The target is a DUF427 domain-containing protein from Chromatiaceae.

Target sequence: MKPSQVAIERARGLWAYRGQQRPPFAIEPKAGQESVWDYPRPPAYVPDRRNVEVYAGDTLLVRTEQSIRALETGSPPTFYLPADQVDQARLIKSPQRSFCEWKGEAEYFHVVMHAGRIENALWRYPHALDDAVIIAGYYACYPSLLHCLVDGETVRPQAGGYYGGWVTDEVIGPFKGEPGTGHW

Starting binder sequence: MTLQEMFEDLARFSPALRIAYADEFAEQNPNITILSFDRKTLIITVRDGDEVLVLDADQHTLKKYGDQ

Predicted structure:
């Protein structure tokens, strides 16, 4: 069932960390790094011109220089990929859904390969809420399930089952997602 | 909507939304009281009439308080 607008607004109000001040446990960034604790709430959506590639096994699924990074306090960026640069013929819609108080309802996709499929590997927000409209219909994916690269750097996954943030050397945490970080 | 149905939705929701959604459910159901939210673990303890239940959406468990 979809949450009410009142529940969405209440959820948006529960976060203490909003990028206004780094918490004391935040690691100091080096030159060329971003602290994820400087990222805002509500999230920012920032175009990124770097070369992004995504593979399912050895099969290229995405190549784009037109990604959008979703930046939210405490998380590594999620890269949103324009639909016309994703090999959509390999995607099957999943019955799985999720709901984010900032972005709205997500729909999920399996990736079909010659010898099987990778379940629930991608999602998108077809009816994105508020400022997230800029990523409406863009695909995001889990680096734990697909091989993702940014300018040739292999992306590492964010911990936890809900989040699909892309960890690269340019970002520094600690990152939310480990047990005990639900309030981050 | 039933408590079981509300519980089944929680795993699909972001952490903050789980709390707000459960609160809204309890406001609409007078026999339900939210006794505690653990914001770190996201475990919710509720009173449902005469019973106290522990809801862990990530583990898919809904148990009577004190049960293993």
């Amino acid at each position: 069932m979809k949450p009410s607008q009142v529940a969405i607004e209440r959820a948006r109000g529960l976060w203490a960390y909003r990028g206004q001040q780094r918490p004391p446990f935040a690691i100091e960034p080096k030159a060329g790094q971003e602290s994820v604790w400087d990222y805002p709430r509500p999230p920012a959506y920032v175009p990124d011109r770097r070369n992004v590639e995504v593979y399912a096994g050895d099969t290229l699924l995405v190549r784009t220089e037109q990604s959008i990074r979703a930046l939210e306090t405490g998380s590594p960026p999620t890269f949103y990929l324009p639909a016309d640069q994703v090999d959509q013929a390999r995607l099957i819609k999943s019955p799985q859904r999720s709901f984010c108080e900032w972005k709205g309802e997500a729909e999920y996709f399996h990736v079909v390969m010659h010898a099987g499929r990778i379940e629930n590997a991608l999602w998108r927000y077809p009816h994105a809420l508020d400022d997230a409209v800029i990523i409406a219909g863009y695909y995001a994916c889990y680096p734990s399930l697909l091989h993702c690269l940014v300018d040739g750097e292999t992306v590492r996954p964010q911990a936890g089952g809900y989040y699909g943030g892309w960890v690269t050397d340019e970002v520094i945490g600690p990152f939310k997602g480990e047990p005990g970080t639900g309030h981050w | 909507m039933t408590l079981q149905e509300m519980f089944e939705d929680l795993a699909r929701f972001s952490p903050a939304l789980r709390i707000a959604y459960a609160d809204e459910f309890a406001e609409q159901n007078p026999n339900i009281t939210i006794l505690s939210f653990d914001r770190k673990t996201l475990i919710i303890t509720v009173r449902d009439g005469d019973e106290v239940l522990v809801l862990d959406a990530d583990q898919h468990t809904l148990k009577k308080y004190g049960d293993q």

Every structure and every effect on binding described here comes from computer prediction, not from measurement.

## Mutant 1: E24N, E27N, K40E

What effect do E24N, E27N and K40E have on the binder's affinity for the target? Predicted affinity falls sharply, and the starting design remains the running best.

In that design, the binder's second helix offers E24 for a hydrogen bond to target S4 and E27 for a salt bridge with target R10. Loop residue K40 lies against target G180 and H183. Asparagine is shorter than glutamate and uncharged, so both helix links may suffer, but the mutant has no reliable placement on the target to confirm this.

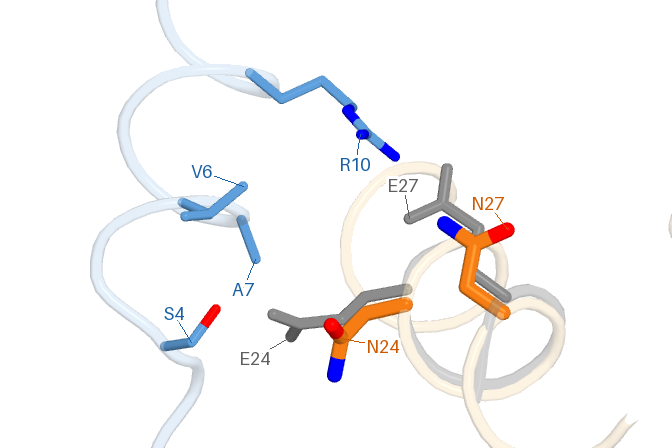
E24N and E27N laid onto the earlier design's pose near target S4, V6, A7 and R10, with old side chains gray, new ones orange and target residues blue. Only one of the repeated predictions is pictured each time, with dashes for its possible hydrogen bonds; the description keeps to bonds found in a majority of the models.

## Mutant 2: R12Q, A20K, R39A

With R12Q, A20K and R39A, would the binder hold the target more firmly? No, it is predicted to hold far less firmly.

Binder R12, in the first helix, rests on target R97, while the backbones of binder R12 and R39 hydrogen-bond to target F99 and H183, respectively. Binder A20 sits against A7, R10 and A11 of a target helix. A long, positive lysine there might crowd the helix and repel target R10, though the mutant's position is too uncertain to tell.

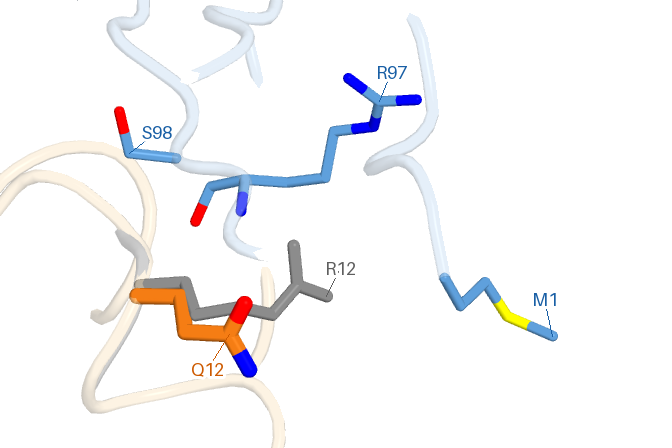
R12Q laid onto the earlier design's pose near target M1, R97 and S98.

## Mutant 3: P15A, L42I

Would one expect P15A with L42I to bind less well than the running best? Yes, weaker binding is expected.

Binder P15, early in the second helix, touches target Y163, and L42, on the second strand, touches target G182. Alanine gives up proline's rigid ring, and isoleucine branches closer to the backbone than leucine. Either could disturb the fit, but no convincing complex emerges.

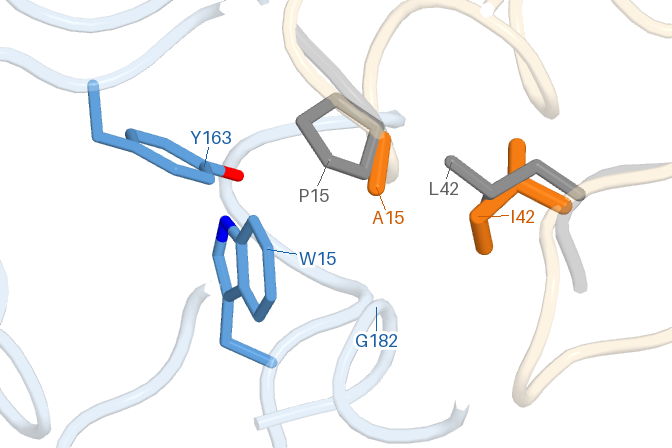
P15A and L42I with target W15, Y163 and G182.

## Mutant 4: R12G, F13L, A16M

In which direction do R12G, F13L and A16M push binding? Strongly upward in the prediction, making this the running best.

Binder G12 gives up the contact with target R97 but keeps the backbone hydrogen bond to target F99, which needs no side chain. In the following loop, L13 lies on target M1 and P3, where phenylalanine lay on P3 and F99. Binder M16 meets the same target A11, L14 and W15 as alanine did, and binder P15 now reaches target W15 too. Flexible, nonpolar methionine plausibly fills this hydrophobic patch better, although the gain belongs to the mutations as a group.

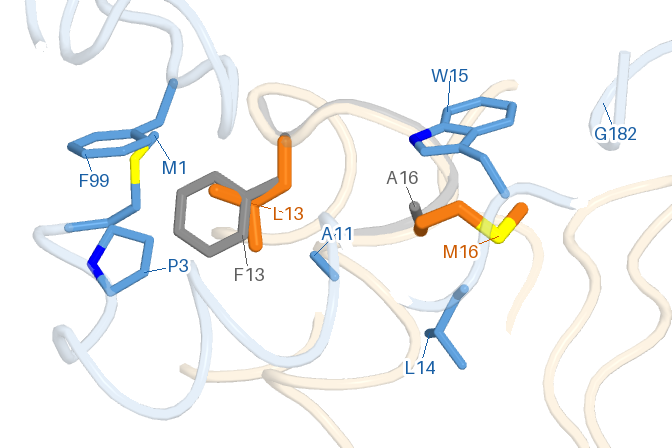
A16M and F13L with target M1, P3, A11, L14, W15, F99 and G182.

## Mutant 5: I32V, K40E

Do I32V and K40E cost any binding? No, predicted binding holds about level, and the running best stands.

Binder position 32, on the first strand, has no lasting contact with the target either way. Binder E40 keeps lysine's contacts with target G180 and H183 and its backbone bond to G182. Charge seems unimportant here, which suggests that the asparagines were the larger problem in mutant 1.

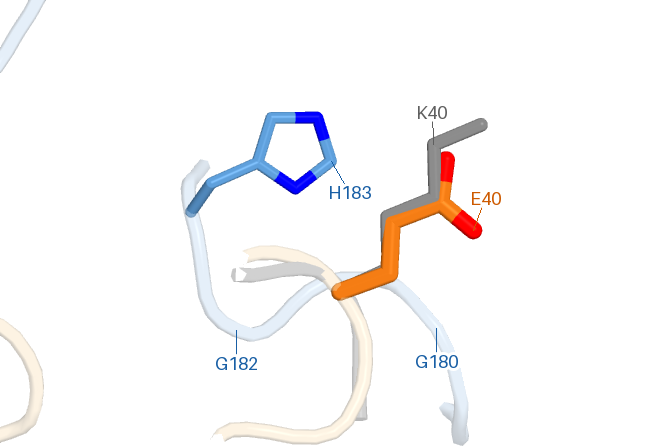
K40E with target G180, G182 and H183.

## Mutant 6: R39K, Q59R

Is a mutant with R39K and Q59R expected to keep, gain or lose binding? It is expected to gain, and it becomes the running best.

Binder K39 loses arginine's hydrogen bond to the backbone of target L14, but keeps the backbone bond to target H183 and now rests against that residue. Binder M16 also reaches target H183. The slimmer lysine may allow a closer fit around the histidine. Binder loop position 59 stays off the interface, though an indirect contribution cannot be excluded.

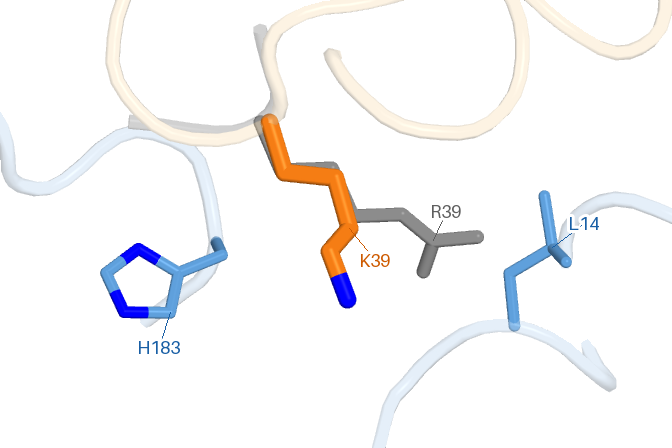
R39K with target L14 and H183.

## Mutant 7: K40E, A57P

How do K40E and A57P affect affinity? They have no discernible effect on predicted affinity, so neither is carried forward.

Binder E40 again preserves the contacts with target G180, G182 and H183, as one might expect of a residue that bonds through its backbone. Binder loop position 57 makes no steady contact as alanine or proline.

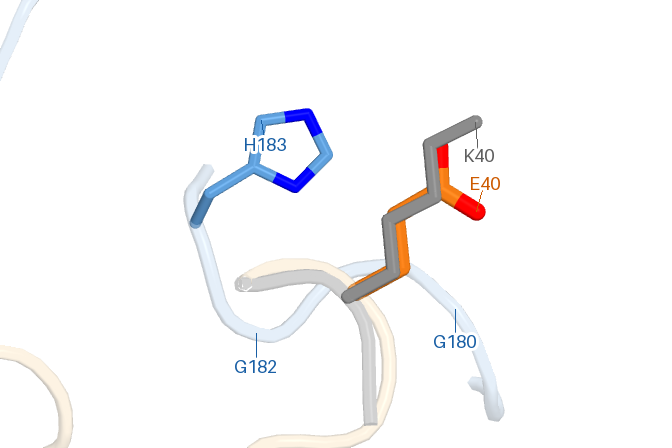
K40E beside target G180, G182 and H183.

## Mutant 8: L17V, Y21W

Would L17V and Y21W give the binder a firmer grip? No, the modelled grip is much weaker.

Binder L17, in the second helix, nestles among target P3, A7, I8, A11 and F99. The shorter valine keeps P3 and A11 and touches target E101, but loses the rest. Binder W21 spreads from target P3 onto M1 and K2, while binder L13 slips off P3. An underfilled hydrophobic site is a likely cause, though the larger ring may also displace its neighbors.

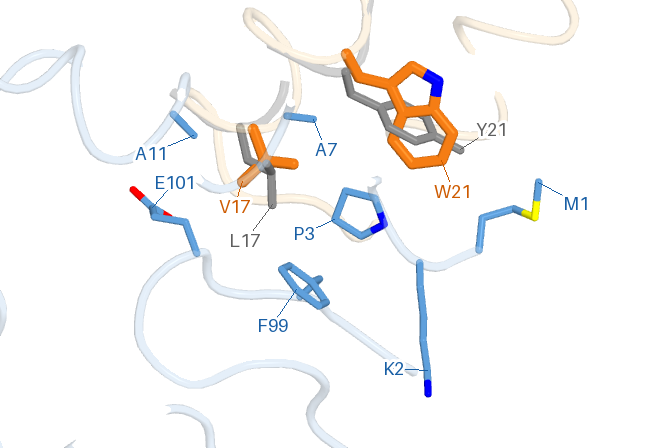
L17V and Y21W with target M1, K2, P3, A7, A11, F99 and E101.

## Mutant 9: L13F, E27Q, K40P

Should one anticipate weaker binding from L13F, E27Q and K40P? Yes, the prediction is weaker than for the running best.

Binder F13 adds target K2 and F99 to its contacts. Neutral Q27 only grazes target R10, and binder D23 takes over the salt bridge. Proline has no backbone NH to donate, and binder P40 trades the bond to target G182 for one to H183. Binder K39 loses its own bond to that histidine, so a disturbed loop may outweigh the phenylalanine's extra contacts.

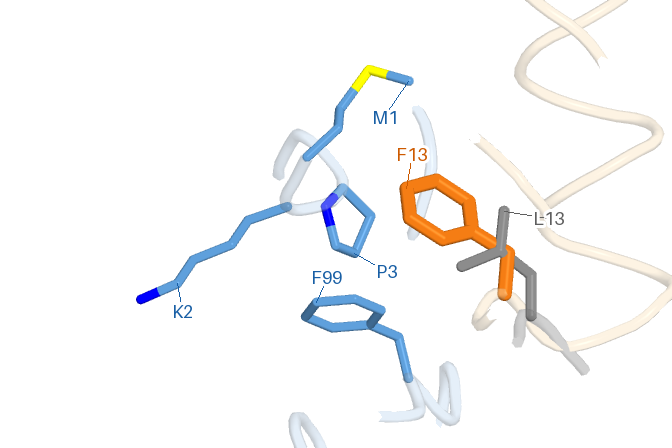
L13F with target M1, K2, P3 and F99.

## Mutant 10: D9Y, A20Y

Which way do D9Y and A20Y move binding? Steeply downward, by prediction.

Binder Y9, in the first helix, still touches target M1 and adds a hydrogen bond to its backbone. Binder Y20 contacts target A7 and R10, where alanine sat on A7 and A11. Meanwhile binder L13 loses target M1 and P3, and binder L17 loses target I8. A bulky ring between the helices may pry the hydrophobic surfaces apart.

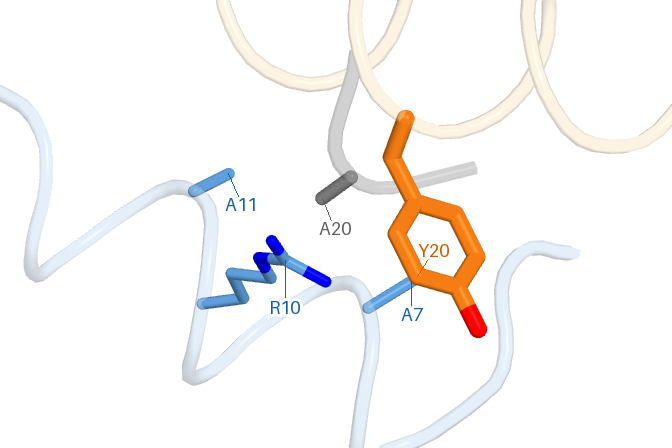
A20Y with target A7, R10 and A11.

## Mutant 11: E27Y, L42V

Is there a cost to E27Y and L42V? Yes, predicted binding drops.

Binder Y27 cannot form glutamate's salt bridge with target R10 and finds no lasting contact in its place. Binder V42 still touches target G182. Elsewhere, binder M16 loses target H183 and binder L17 loses target I8. The missing charge pair is a reasonable suspect, but the smaller valine could contribute.

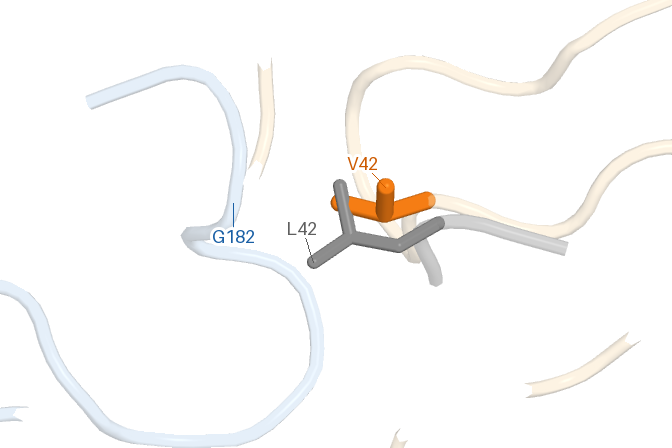
L42V with target G182.

## Mutant 12: L17R, A20Y, D23N

Will L17R, A20Y and D23N keep, gain or lose binding? They are predicted to lose a great deal.

The mutant has no dependable bound arrangement, so only the old contacts offer clues. Arginine brings a charge to binder L17's hydrophobic site around target I8 and F99, and tyrosine again enlarges binder A20, which faces target A7 and A11. Binder D23 had only brushed target R10, making it a less likely cause.

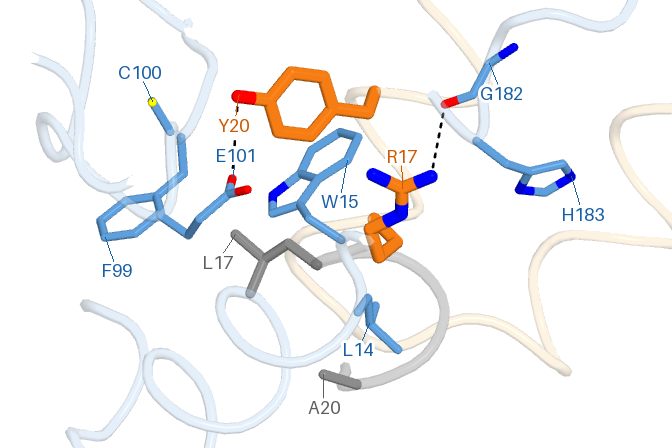
L17R and A20Y with target L14, W15, F99, C100, E101, G182 and H183.

## Mutant 13: L10I, M16A, K39E

What do L10I, M16A and K39E do to affinity? Computed affinity decreases greatly.

Binder I10, in the first helix, gains contact with target M1, while binder D9 and L13 lose it. Binder A16 still meets target A11, L14 and W15 but no longer reaches H183. Binder E39 hardly touches that histidine and lacks lysine's backbone bond to it. Losing support on target H183 from both positions may explain the fall.

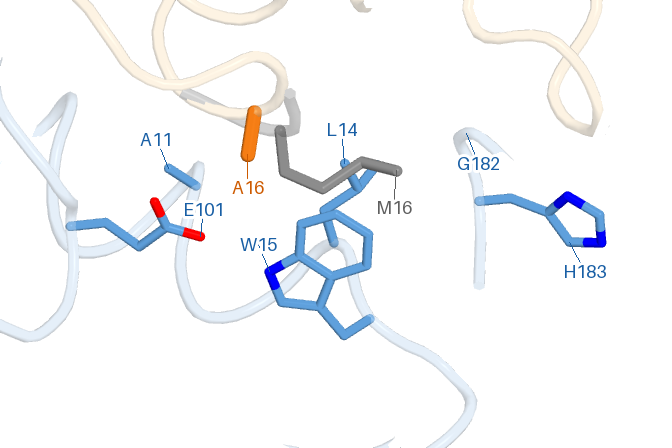
M16A with target A11, L14, W15, E101, G182 and H183.

## Mutant 14: S14M, P15F

Had the binder carried S14M and P15F, would it hold on more tightly? No, far less tightly, according to the prediction.

Binder S14, just before the second helix, hydrogen-bonds to target E101 and pairs its backbone with target F99. Binder P15 rests on target W15. Methionine has no hydroxyl to offer the glutamate, and both replacements are bulky. They may overfill this turn, although the complex is too uncertain to show it.

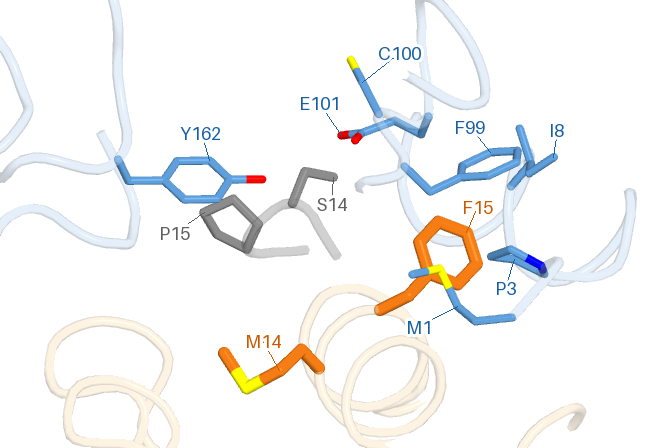
P15F and S14M laid onto the earlier design's pose near target M1, P3, I8, F99, C100, E101 and Y162.

## Mutant 15: D23E, K64P

Would one expect poorer binding with D23E and K64P? No, better binding is expected, and this becomes the running best.

Binder E23, in the second helix, only grazes target R10, just as aspartate did. Binder position 64, on the fourth strand, has no steady contact before or after. Glutamate generally suits a helix better than aspartate, but the contacts do not explain the gain.

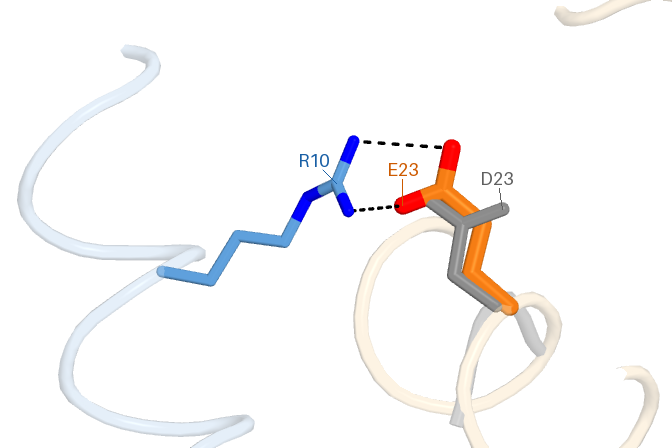
D23E with target R10.

## Mutant 16: M16V, L17W, K40H

Where do M16V, L17W and K40H take binding? Far downward in the model, with no trustworthy placement on the target.

Valine shortens the binder side chain that spanned target A11, L14, W15 and H183. Tryptophan may be too large for binder L17's site between the target helix and target F99. Histidine changes the binder loop lying on target G180 and H183. The hydrophobic pair seems the likelier cause, since binder position 40 has tolerated glutamate.

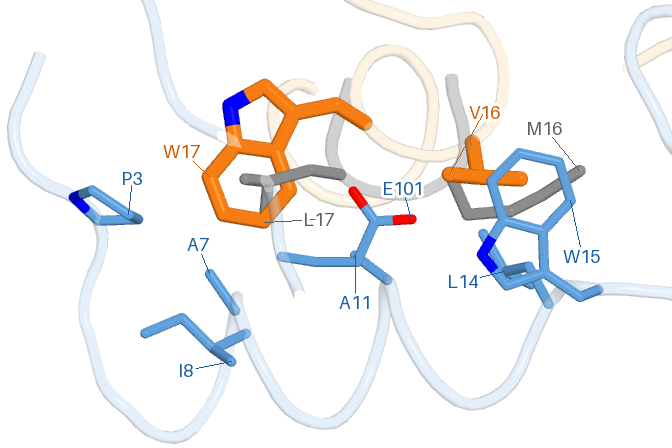
L17W and M16V with target P3, A7, I8, A11, L14, W15 and E101.

## Mutant 17: L10I, G12K, I19A

Do L10I, G12K and I19A sacrifice any binding? Yes, binding is predicted to weaken.

Binder K12 keeps the backbone bond to target F99 and adds contact with target M1. Binder position 10 stays clear of the target, and position 19 barely reaches target L14 with either side chain. These contacts leave the loss unexplained, and the cause could lie in the binder's own packing.

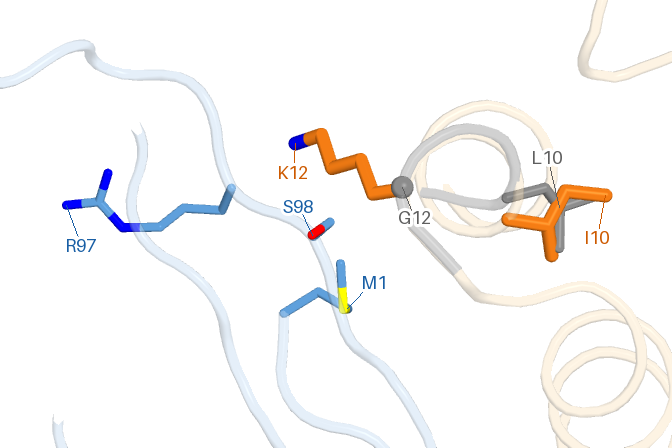
G12K and L10I with target M1, R97 and S98.

## Mutant 18: A20L, E24D

Is binding likely to be kept, gained or lost with A20L and E24D? The prediction is a loss, and the running best stands.

Binder L20 adds target R10 to alanine's contacts with A7 and A11, but binder Y21 shifts from target P3 to M1. The shorter binder D24 loses the hydrogen bond to target S4 and only skims A7. Crowding, the missing bond or both could be responsible.

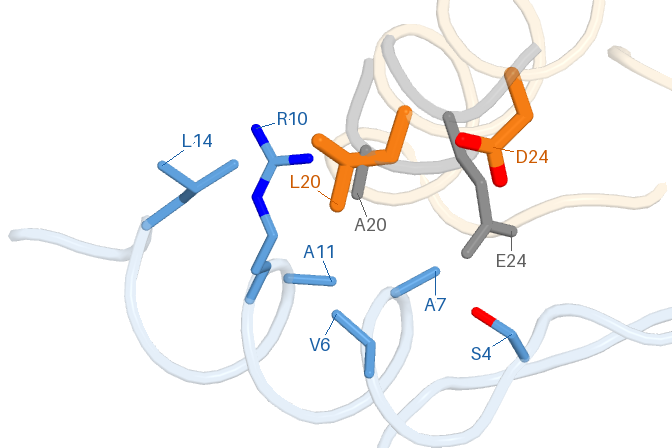
A20L and E24D with target S4, V6, A7, R10, A11 and L14.

## What this target wants

The best design overall is mutant 15, which carries R12G, F13L, A16M, D23E, R39K, Q59R and K64P. It is predicted to bind far better than the starting design, with a confidently modelled interface.

Final binder sequence: MTLQEMFEDLAGLSPMLRIAYAEEFAEQNPNITILSFDKKTLIITVRDGDEVLVLDADRHTLKPYGDQ

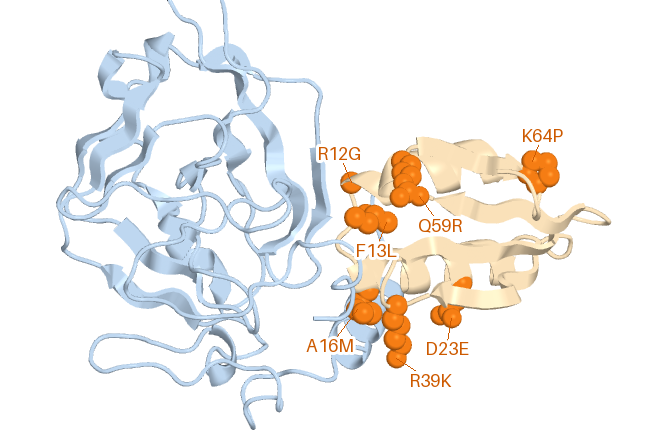
The whole final complex, with the target pale blue, the binder pale orange and side chains that differ from the start as orange spheres.

Because every mutant combines mutations, the preferences at single positions are inferences. The predictions favor a hydrophobic center of well-matched sizes: binder M16 across target A11, L14, W15 and H183, binder L17 among target P3, A7, I8, A11 and F99, and binder L13 and Y21 on target P3. Binder position 20 appears to need a small residue such as alanine against the target helix.

Around this center, they favor a compact turn, with binder G12 and S14 bonding to the backbone of target F99, S14 also bonding to target E101, and P15 resting on target W15. Glutamate at binder position 24 reaches target S4, and keeping acidic residues near target R10 appears useful. Binder K39, K40 and L42 hold the target's tail from G180 to H183, where position 40 accepts either lysine or glutamate.

The changes to avoid, judging by the mutants with weaker predicted binding, are bulk at binder positions 14, 15 and 20, a shorter side chain at 16 or 24, a smaller, larger or charged one at 17, loss of the acid at 27, and substitutions that break the backbone bonds at 39 and 40.